# Mutating a minibinder against a Sulfitobacter protein

Our target is the 3-hydroxyacyl-CoA dehydrogenase C-terminal domain-containing protein from Sulfitobacter sp.

Target sequence: MITAHPFNPPHLVPLVELFGPDDAILSVAEQVYRGLGSVPVRLKKEAVGHIANRLASALWREAVHLVAEGIADVEAVDIALVNGPGLRWSVLGAHMAYHLGGGPGGMTSYLEHLGPSQEKRWADLGTPSLTSGVRSQLILGVETEAAGRSIPELEAERDAALIALAKLRKLQK

Starting binder sequence: SRKLSPEEILREAERAAREAAREARRLGDEEQAERALRELEEVREHIRRGSPFDIQVASISLHAFEMLLGRLRAQ

Computed backbone of the complex, before any changes:
Amino acid sequence: MITAHPFNPPHLVPLVELFGPDDAILSVAEQVYRGLGSVPVRLKKEAVGHIANRLASALWREAVHLVAEGIADVEAVDIALVNGPGLRWSVLGAHMAYHLGGGPGGMTSYLEHLGPSQEKRWADLGTPSLTSGVRSQLILGVETEAAGRSIPELEAERDAALIALAKLRKLQK
Amino acid sequence: SRKLSPEEILREAERAAREAAREARRLGDEEQAERALRELEEVREHIRRGSPFDIQVASISLHAFEMLLGRLRAQ
Repeated sequence: MITAHPFNPPHLVPLVELFGPDDAILSVAEQVYRGLGSVPVRLKKEAVGHIANRLASALWREAVHLVAEGIADVEAVDIALVNGPGLRWSVLGAHMAYHLGGGPGGMTSYLEHLGPSQEKRWADLGTPSLTSGVRSQLILGVETEAAGRSIPELEAERDAALIALAKLRKLQK
Repeated sequence: SRKLSPEEILREAERAAREAAREARRLGDEEQAERALRELEEVREHIRRGSPFDIQVASISLHAFEMLLGRLRAQ
């Protein structure tokens, strides 16, 4: 028995996370998904949130922390994410980005020179709770950011951007 | 599902694959259409040989064709 975890919106996001005890069936699954344009990845161990949702949860936890601590409002956090590291993550994963951040020495140099400062930053990251006050901040903040747009309108904007990105990736084969 | 045979699931996968090929051709993508039909034939061959994994292969294939069809319809 294997599990295959697609991601929302599943008609536009090609990732499928695979987990199961049998390497033979995992190999077949990878061949089928890849042959049809999906992007399969295997997990070596089961984990809450698998890979992608766990990363998304870690990011959102810090985004909530920034709002709860009064560092920035909801819209400002979203603007910084989408126009900063989010741009980079559309073309590079986290590990490769830091490999390039080490310059000619790559990941080895990055870890030696900037690893300790990263660990200090990690220690300062938040662990907020979704208290009633924090929930109110988030709800009011997204209402302000939405600026009168409905959920279907926001979904249409998201989908149009994802379709355009998928077409660009196809041209860059 | 809980009562479907590999052959029943494969028939659904075949429907999805044929629809994907039609959508790809409507979009002018003959290569995608041919790839979908080639992958369908490979899945049929796997199930024709038989294995303890036939239900899983059929189910994976159905899901993969449905994902492809959804992408093509979004274009």

Every structure and every change in binding here is a computational prediction, unconfirmed by measurement.

## Trial 1: R71L+Q75Y

Each trial builds on the best design so far, the reference, which for now is the starting binder. Its Arg71, on helix 3, hydrogen-bonds to the backbone of target Leu36 and rests against Gly37, while its terminal Gln75 grazes target Lys167.

R71L+Q75Y appears detrimental to predicted binding. The variant cannot be placed reliably on the target. Leucine's inability to form side-chain hydrogen bonds may matter, but either mutation could be responsible, and we keep neither.

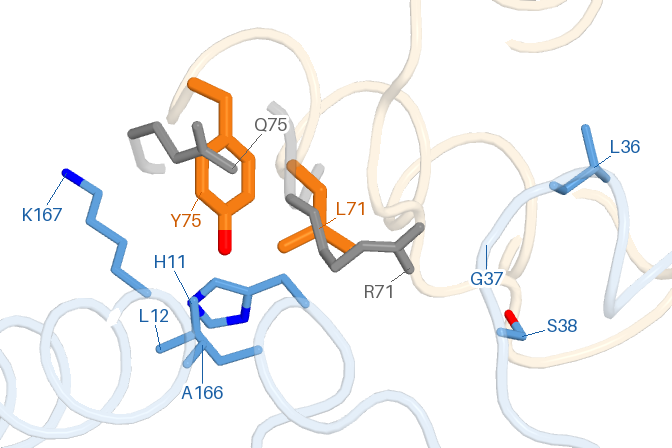
R71L+Q75Y near target Leu36, Gly37 and Lys167, with old side chains gray, new ones orange and target residues blue. These views use one predicted model apiece and draw its polar contacts as dashes; the text goes by what most predictions agree on, which may be fewer bonds.

## Trial 2: I60D+F65P

On helix 3, binder Ile60 nestles among target Ile2, Ile25, Ala29 and Tyr33, and binder Phe65 leans on target Leu36.

Owing to I60D+F65P, the complex is predicted to weaken greatly, and no dependable binding arrangement emerges. Both mutations are suspects: aspartate brings a charge into hydrophobic surroundings, and proline tends to break helices.

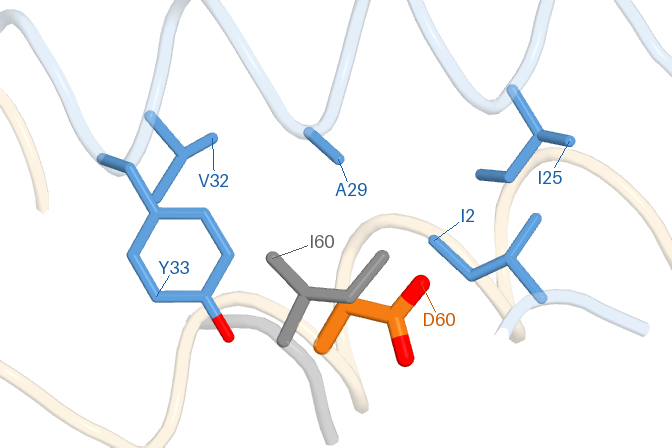
I60D, laid onto the reference pose, among target Ile2, Ile25, Ala29 and Tyr33.

## Trial 3: R35H+H46N

Over on helix 2, binder Arg35 and His46 only brush target Gly35 and Val28, respectively.

Against the reference, the R35H+H46N variant roughly ties on predicted affinity and is not carried forward. The new His35 hydrogen-bonds to the backbone of target Gly35, Asn46 has no lasting partner, and binder Val57 loses touch with target Val28. Small gains and losses may cancel.

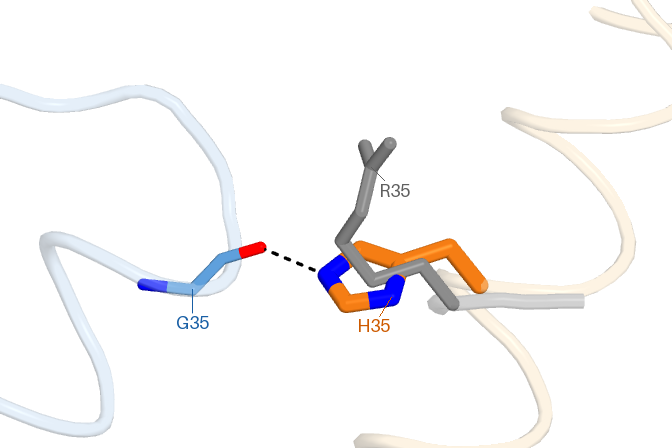
R35H beside target Gly35.

## Trial 4: E39D

Binder Glu39, also on helix 2, lies against target Gly35 and Leu36. Aspartate keeps its charge but is one methylene shorter.

We evaluate E39D for its effect on binding, and the prediction is strongly unfavorable. The binder's placement becomes uncertain. Since the charge is unchanged, we might suspect lost reach, or aspartate's poorer fit in a helix.

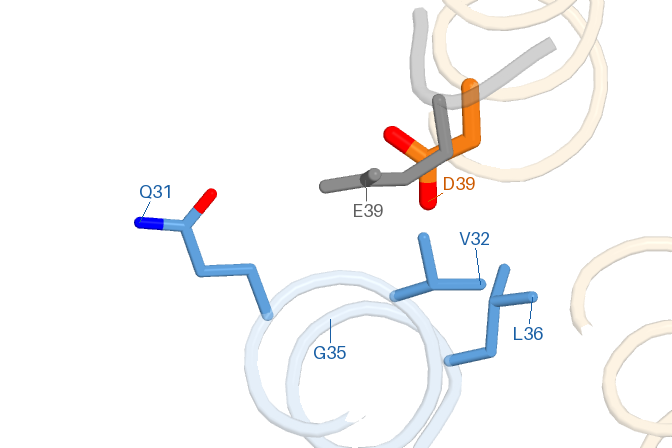
E39D with target Val32, Gly35 and Leu36.

## Trial 5: E31L+A64L

Binder Glu31, on helix 2, has no persistent target contact, whereas binder Ala64, on helix 3, sits against target Tyr33.

E31L+A64L appears highly detrimental to modelled binding, leaving no trustworthy picture of the complex. Leucine may be too large for the space alanine occupies, although this pair alone cannot tell us which mutation does the damage.

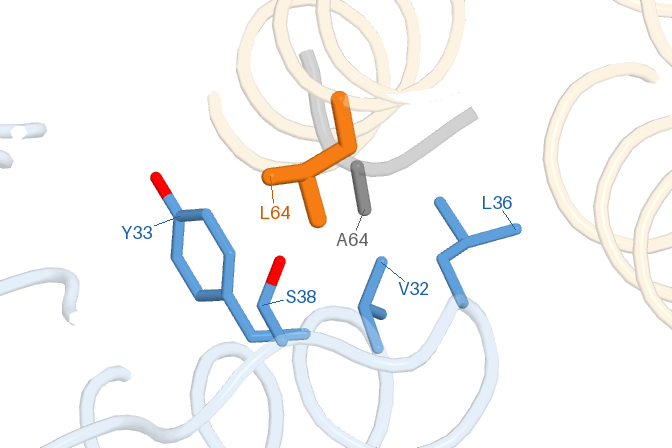
A64L among target Val32, Tyr33, Leu36 and Ser38.

## Trial 6: E31D

Now binder Glu31, with no regular partner on the target, is shortened on its own.

With E31D, the complex is predicted to hold about as well as before, so the reference stands. Asp31 also forms no lasting contact, which probably explains why the shortening is tolerated here.

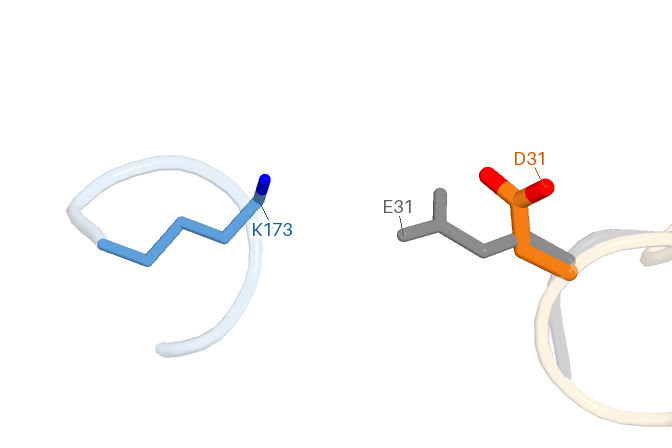
E31D with target Lys173.

## Trial 7: M67Y

Binder Met67, on helix 3, fits against target Val16 and Tyr33. Tyrosine replaces its flexible chain with a hydroxyl-bearing ring.

Against the reference, the M67Y variant loses heavily on predicted affinity. We have no reliable structure to inspect, but a rigid ring may not fit where methionine can bend, or the hydroxyl may be costly to bury.

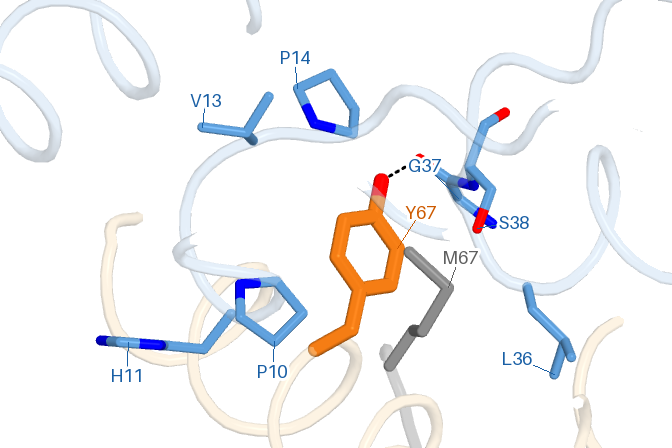
M67Y near target Pro10, His11, Val13 and Pro14.

## Trial 8: A64W

We return to binder Ala64, which faces target Tyr33, and exchange its methyl group for the largest side chain.

When A64W is evaluated for binding, the computed call is strongly unfavorable. The binder finds no convincing position. Together with the leucine variant, this suggests that helix 3 runs too close to the target here to admit bulk.

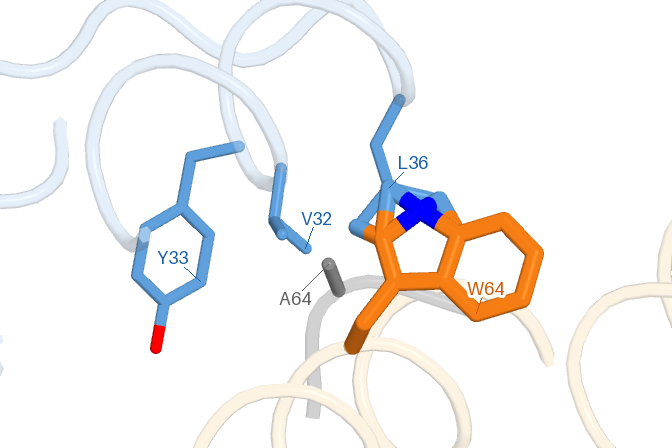
A64W beside target Val32, Tyr33 and Leu36.

## Trial 9: R71V

Binder Arg71, which reaches target Gly37 and the backbone of Leu36, now becomes valine.

R71V appears very detrimental to predicted binding, and the bound geometry is unresolved. Valine is short, branches near the backbone and offers no side-chain hydrogen bond, so it plausibly sacrifices both the polar contact and some helix stability.

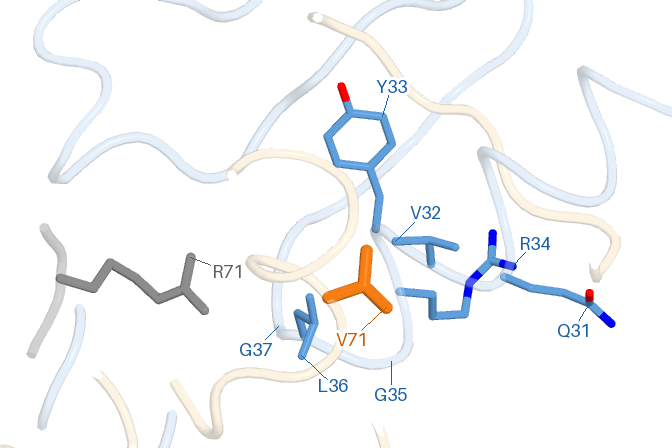
R71V, laid onto the reference pose, with target Gly35, Leu36 and Gly37.

## Trial 10: M67F

At binder Met67, the neighbor of target Val16 and Tyr33, we next have a ring without a hydroxyl.

Owing to M67F, the modelled complex weakens sharply, with no credible arrangement to examine. Tyrosine's hydroxyl is therefore unlikely to be the whole problem. Both results suggest that this site prefers a slender, flexible chain.

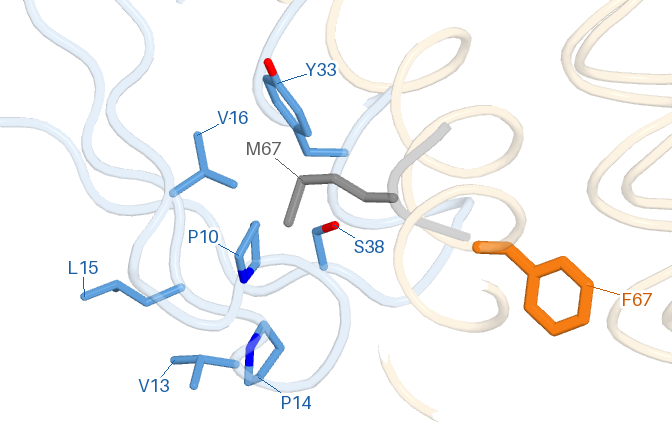
M67F, laid onto the reference pose, near target Pro14, Val16 and Tyr33.

## Trial 11: A74R

Near the end of helix 3, binder Ala74 touches target Ile163.

Against the reference, still our starting binder, the A74R variant loses on predicted affinity. Arg74 lies against target His11 instead, and binder Met67 trades target Tyr33 for Pro6. The long, charged side chain may nudge this end of the helix into less favorable packing.

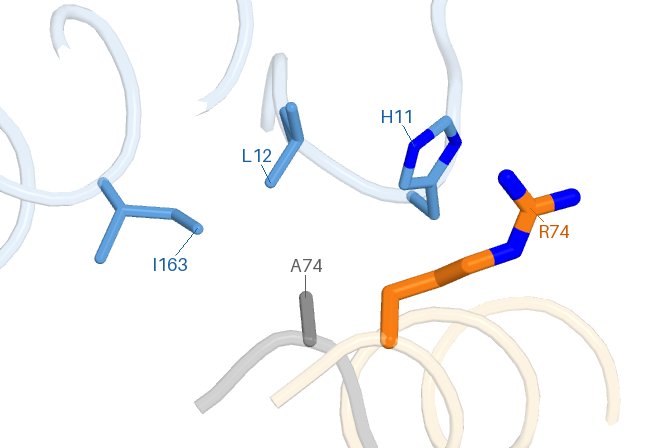
A74R with target His11, Leu12 and Ile163.

## Trial 12: I60F

Binder Ile60, surrounded by target Ile2, Ile25, Ala29 and Tyr33, becomes a larger, aromatic residue.

We evaluate I60F for binding, and the prediction is favorable, making this the new reference. Phe60 keeps those partners and adds target Ala4. Elsewhere, binder Glu39 gains target Val32, binder Ala64 gains target Leu36, and binder Arg71 hydrogen-bonds to the backbone of target Gly37. The ring probably fills this hydrophobic hollow more completely and helps seat the helix.

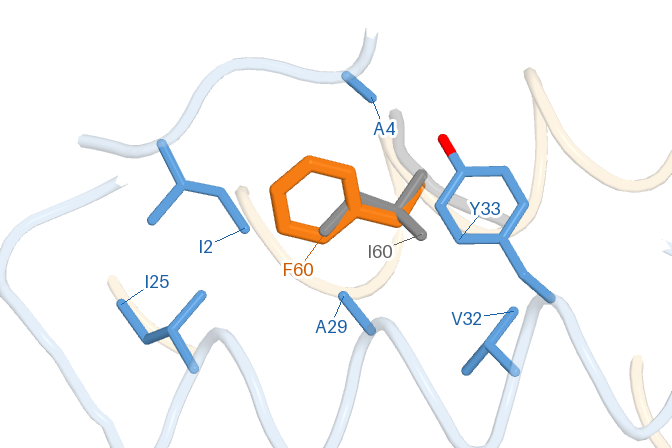
I60F among target Ile2, Ala4, Ile25, Ala29 and Tyr33.

## Trial 13: Q32M

Binder Gln32, on helix 2, makes only glancing contact with target Leu36.

Q32M appears beneficial to predicted binding and joins I60F in the reference. Met32 now settles against that leucine. Methionine has about the reach of glutamine without the polar amide, so it likely makes a better cover for a hydrophobic side chain.

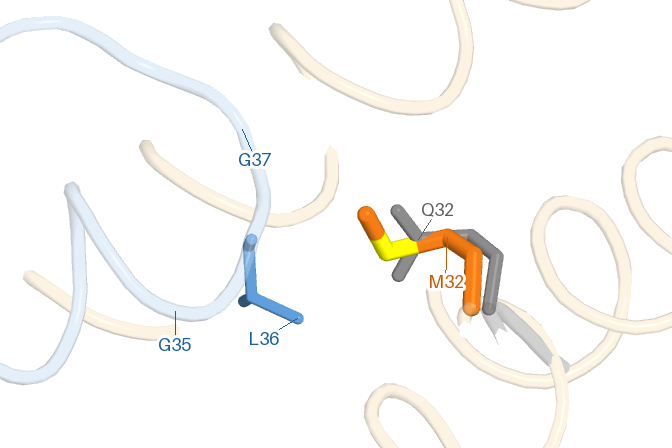
Q32M beside target Gly35, Leu36 and Gly37.

## Trial 14: R71L

In the current reference, binder Arg71 makes a backbone-to-backbone hydrogen bond with target His11. This time leucine comes in alone.

Owing to R71L, the complex is expected to weaken. Leu71 rests against target His11 and Leu12, and the hydrogen bond is no longer seen. Because that bond uses the backbone, any side-chain effect on it is presumably indirect. The new packing seems not to replace what arginine offers.

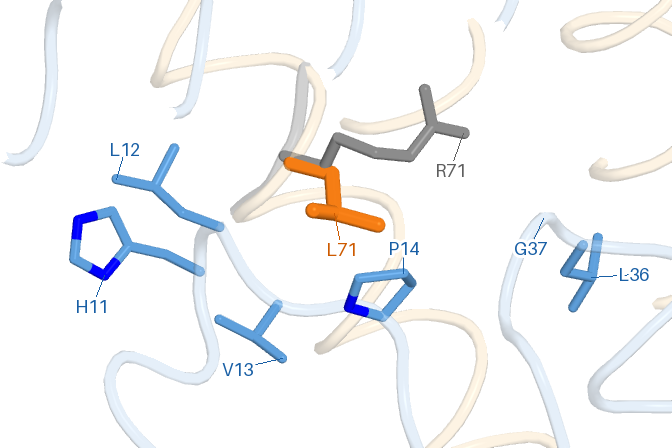
R71L near target His11, Leu12, Leu36 and Gly37.

## Trial 15: A64S

Binder Ala64 still sits against target Tyr33, and serine adds just a hydroxyl.

Against the reference, the A64S variant loses on computed affinity. Yet Ser64 touches target Tyr33 and Leu36, and binder Met67 picks up target Val16. Added contact need not help: burying a polar group on this hydrophobic surface probably costs more than it returns.

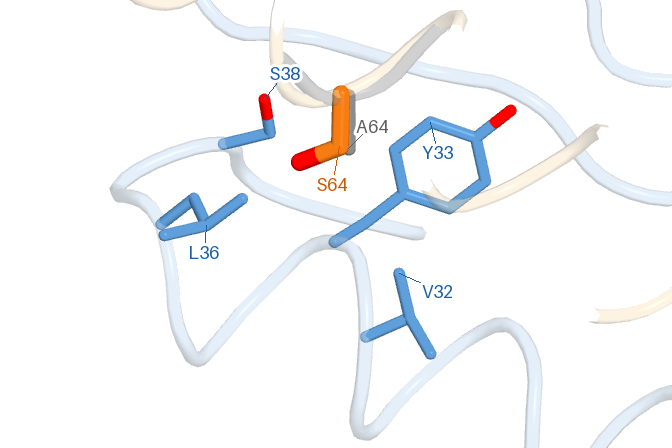
A64S with target Val32, Tyr33, Leu36 and Ser38.

## Trial 16: S61M

Binder Ser61, on helix 3, only skims target Val32. Methionine is longer and more hydrophobic.

S61M is evaluated for binding, and the predicted effect is unfavorable. Met61 does engage target Val32, and binder Arg35 meets target Gly35, but binder Glu39 loses its own contact with that valine. The methionine may simply displace a neighbor from a surface already covered.

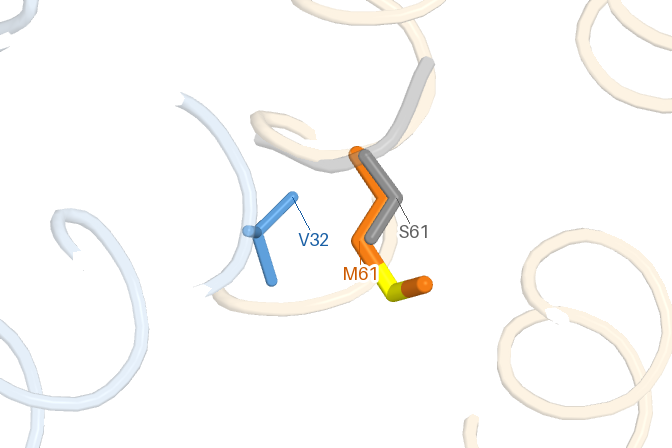
S61M beside target Val32.

## Trial 17: R71Y

Binder Arg71, whose backbone bonds to that of target His11, now becomes tyrosine, which is both aromatic and polar.

R71Y appears detrimental to predicted binding. Tyr71 leans on target Lys170, and binder Asp29 loses its salt bridge to that lysine, although binder Met67 gains target Val16. The ring may be disrupting a useful charge pair while failing to stand in for arginine.

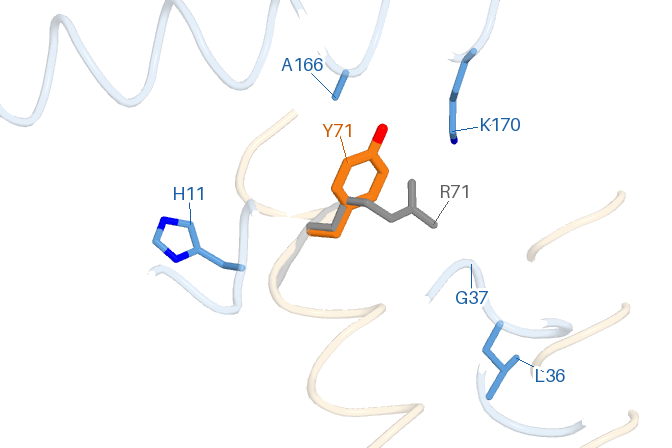
R71Y with target His11, Leu36, Gly37 and Lys170.

## Trial 18: E39R+G70A

Binder Glu39 now lies across target Val32 and Leu36, while binder Gly70, on helix 3, scarcely reaches target His11.

Owing to E39R+G70A, the complex is predicted to strengthen, and we keep both. Arg39 retains the same partners despite the reversed charge, and Ala70 sits against target His11. Length may matter more than charge at position 39, and alanine may both add contact and steady the helix, but we cannot divide the credit.

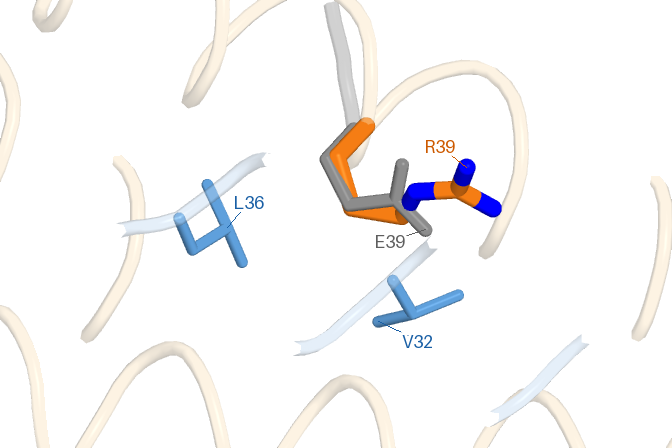
E39R beside target Val32 and Leu36.

## The resulting design: Q32M+E39R+I60F+G70A

Our best design carries Q32M+E39R+I60F+G70A. It is predicted to bind far better than the starting binder, and its interface is modelled with confidence.

Final binder sequence: SRKLSPEEILREAERAAREAAREARRLGDEEMAERALRRLEEVREHIRRGSPFDIQVASFSLHAFEMLLARLRAQ

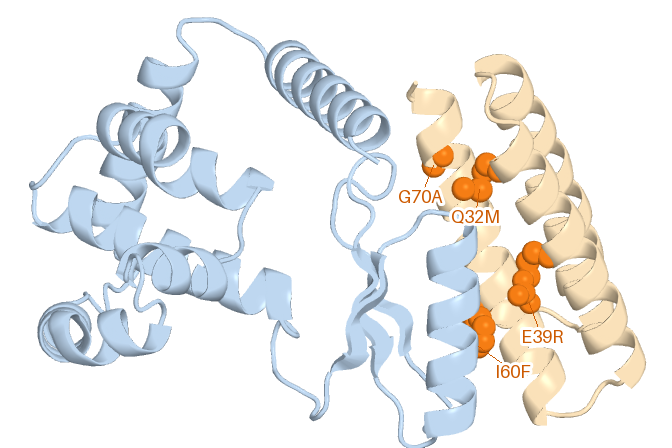
The whole final complex, with the target pale blue, the binder pale orange and side chains that differ from the start as orange spheres.

So what does this target want? The predictions favor a helix with a closely fitted hydrophobic face. Binder position 60 suits phenylalanine, which spreads across target Ile2, Ile25, Val28, Ala29, Val32 and Tyr33. Further along the binder, position 64 suits a small, nonpolar alanine, and 67 a flexible methionine. From helix 2, the predictions favor methionine at 32 and a long side chain at 39, both covering target Leu36. Arginine at 39 and alanine at 70 are supported only as a pair.

Polar contacts frame this modelled core. Binder Arg71, preferred over every replacement tried, hydrogen-bonds to target Ser38 and the backbones of Leu36 and Gly37. Binder Asp29 pairs with target Lys170, binder Gln56 bonds to the backbone of target Ile2, and binder His63 bonds to target Tyr33. Those three are untested, as is the packing from binder Phe53, Val57, Phe65 and Leu68.

On the binder, the predictions argue against bulk or polarity at 64, rings at 67, shortening at 39, methionine at 61, arginine at 74, and aspartate at 60 combined with proline at 65.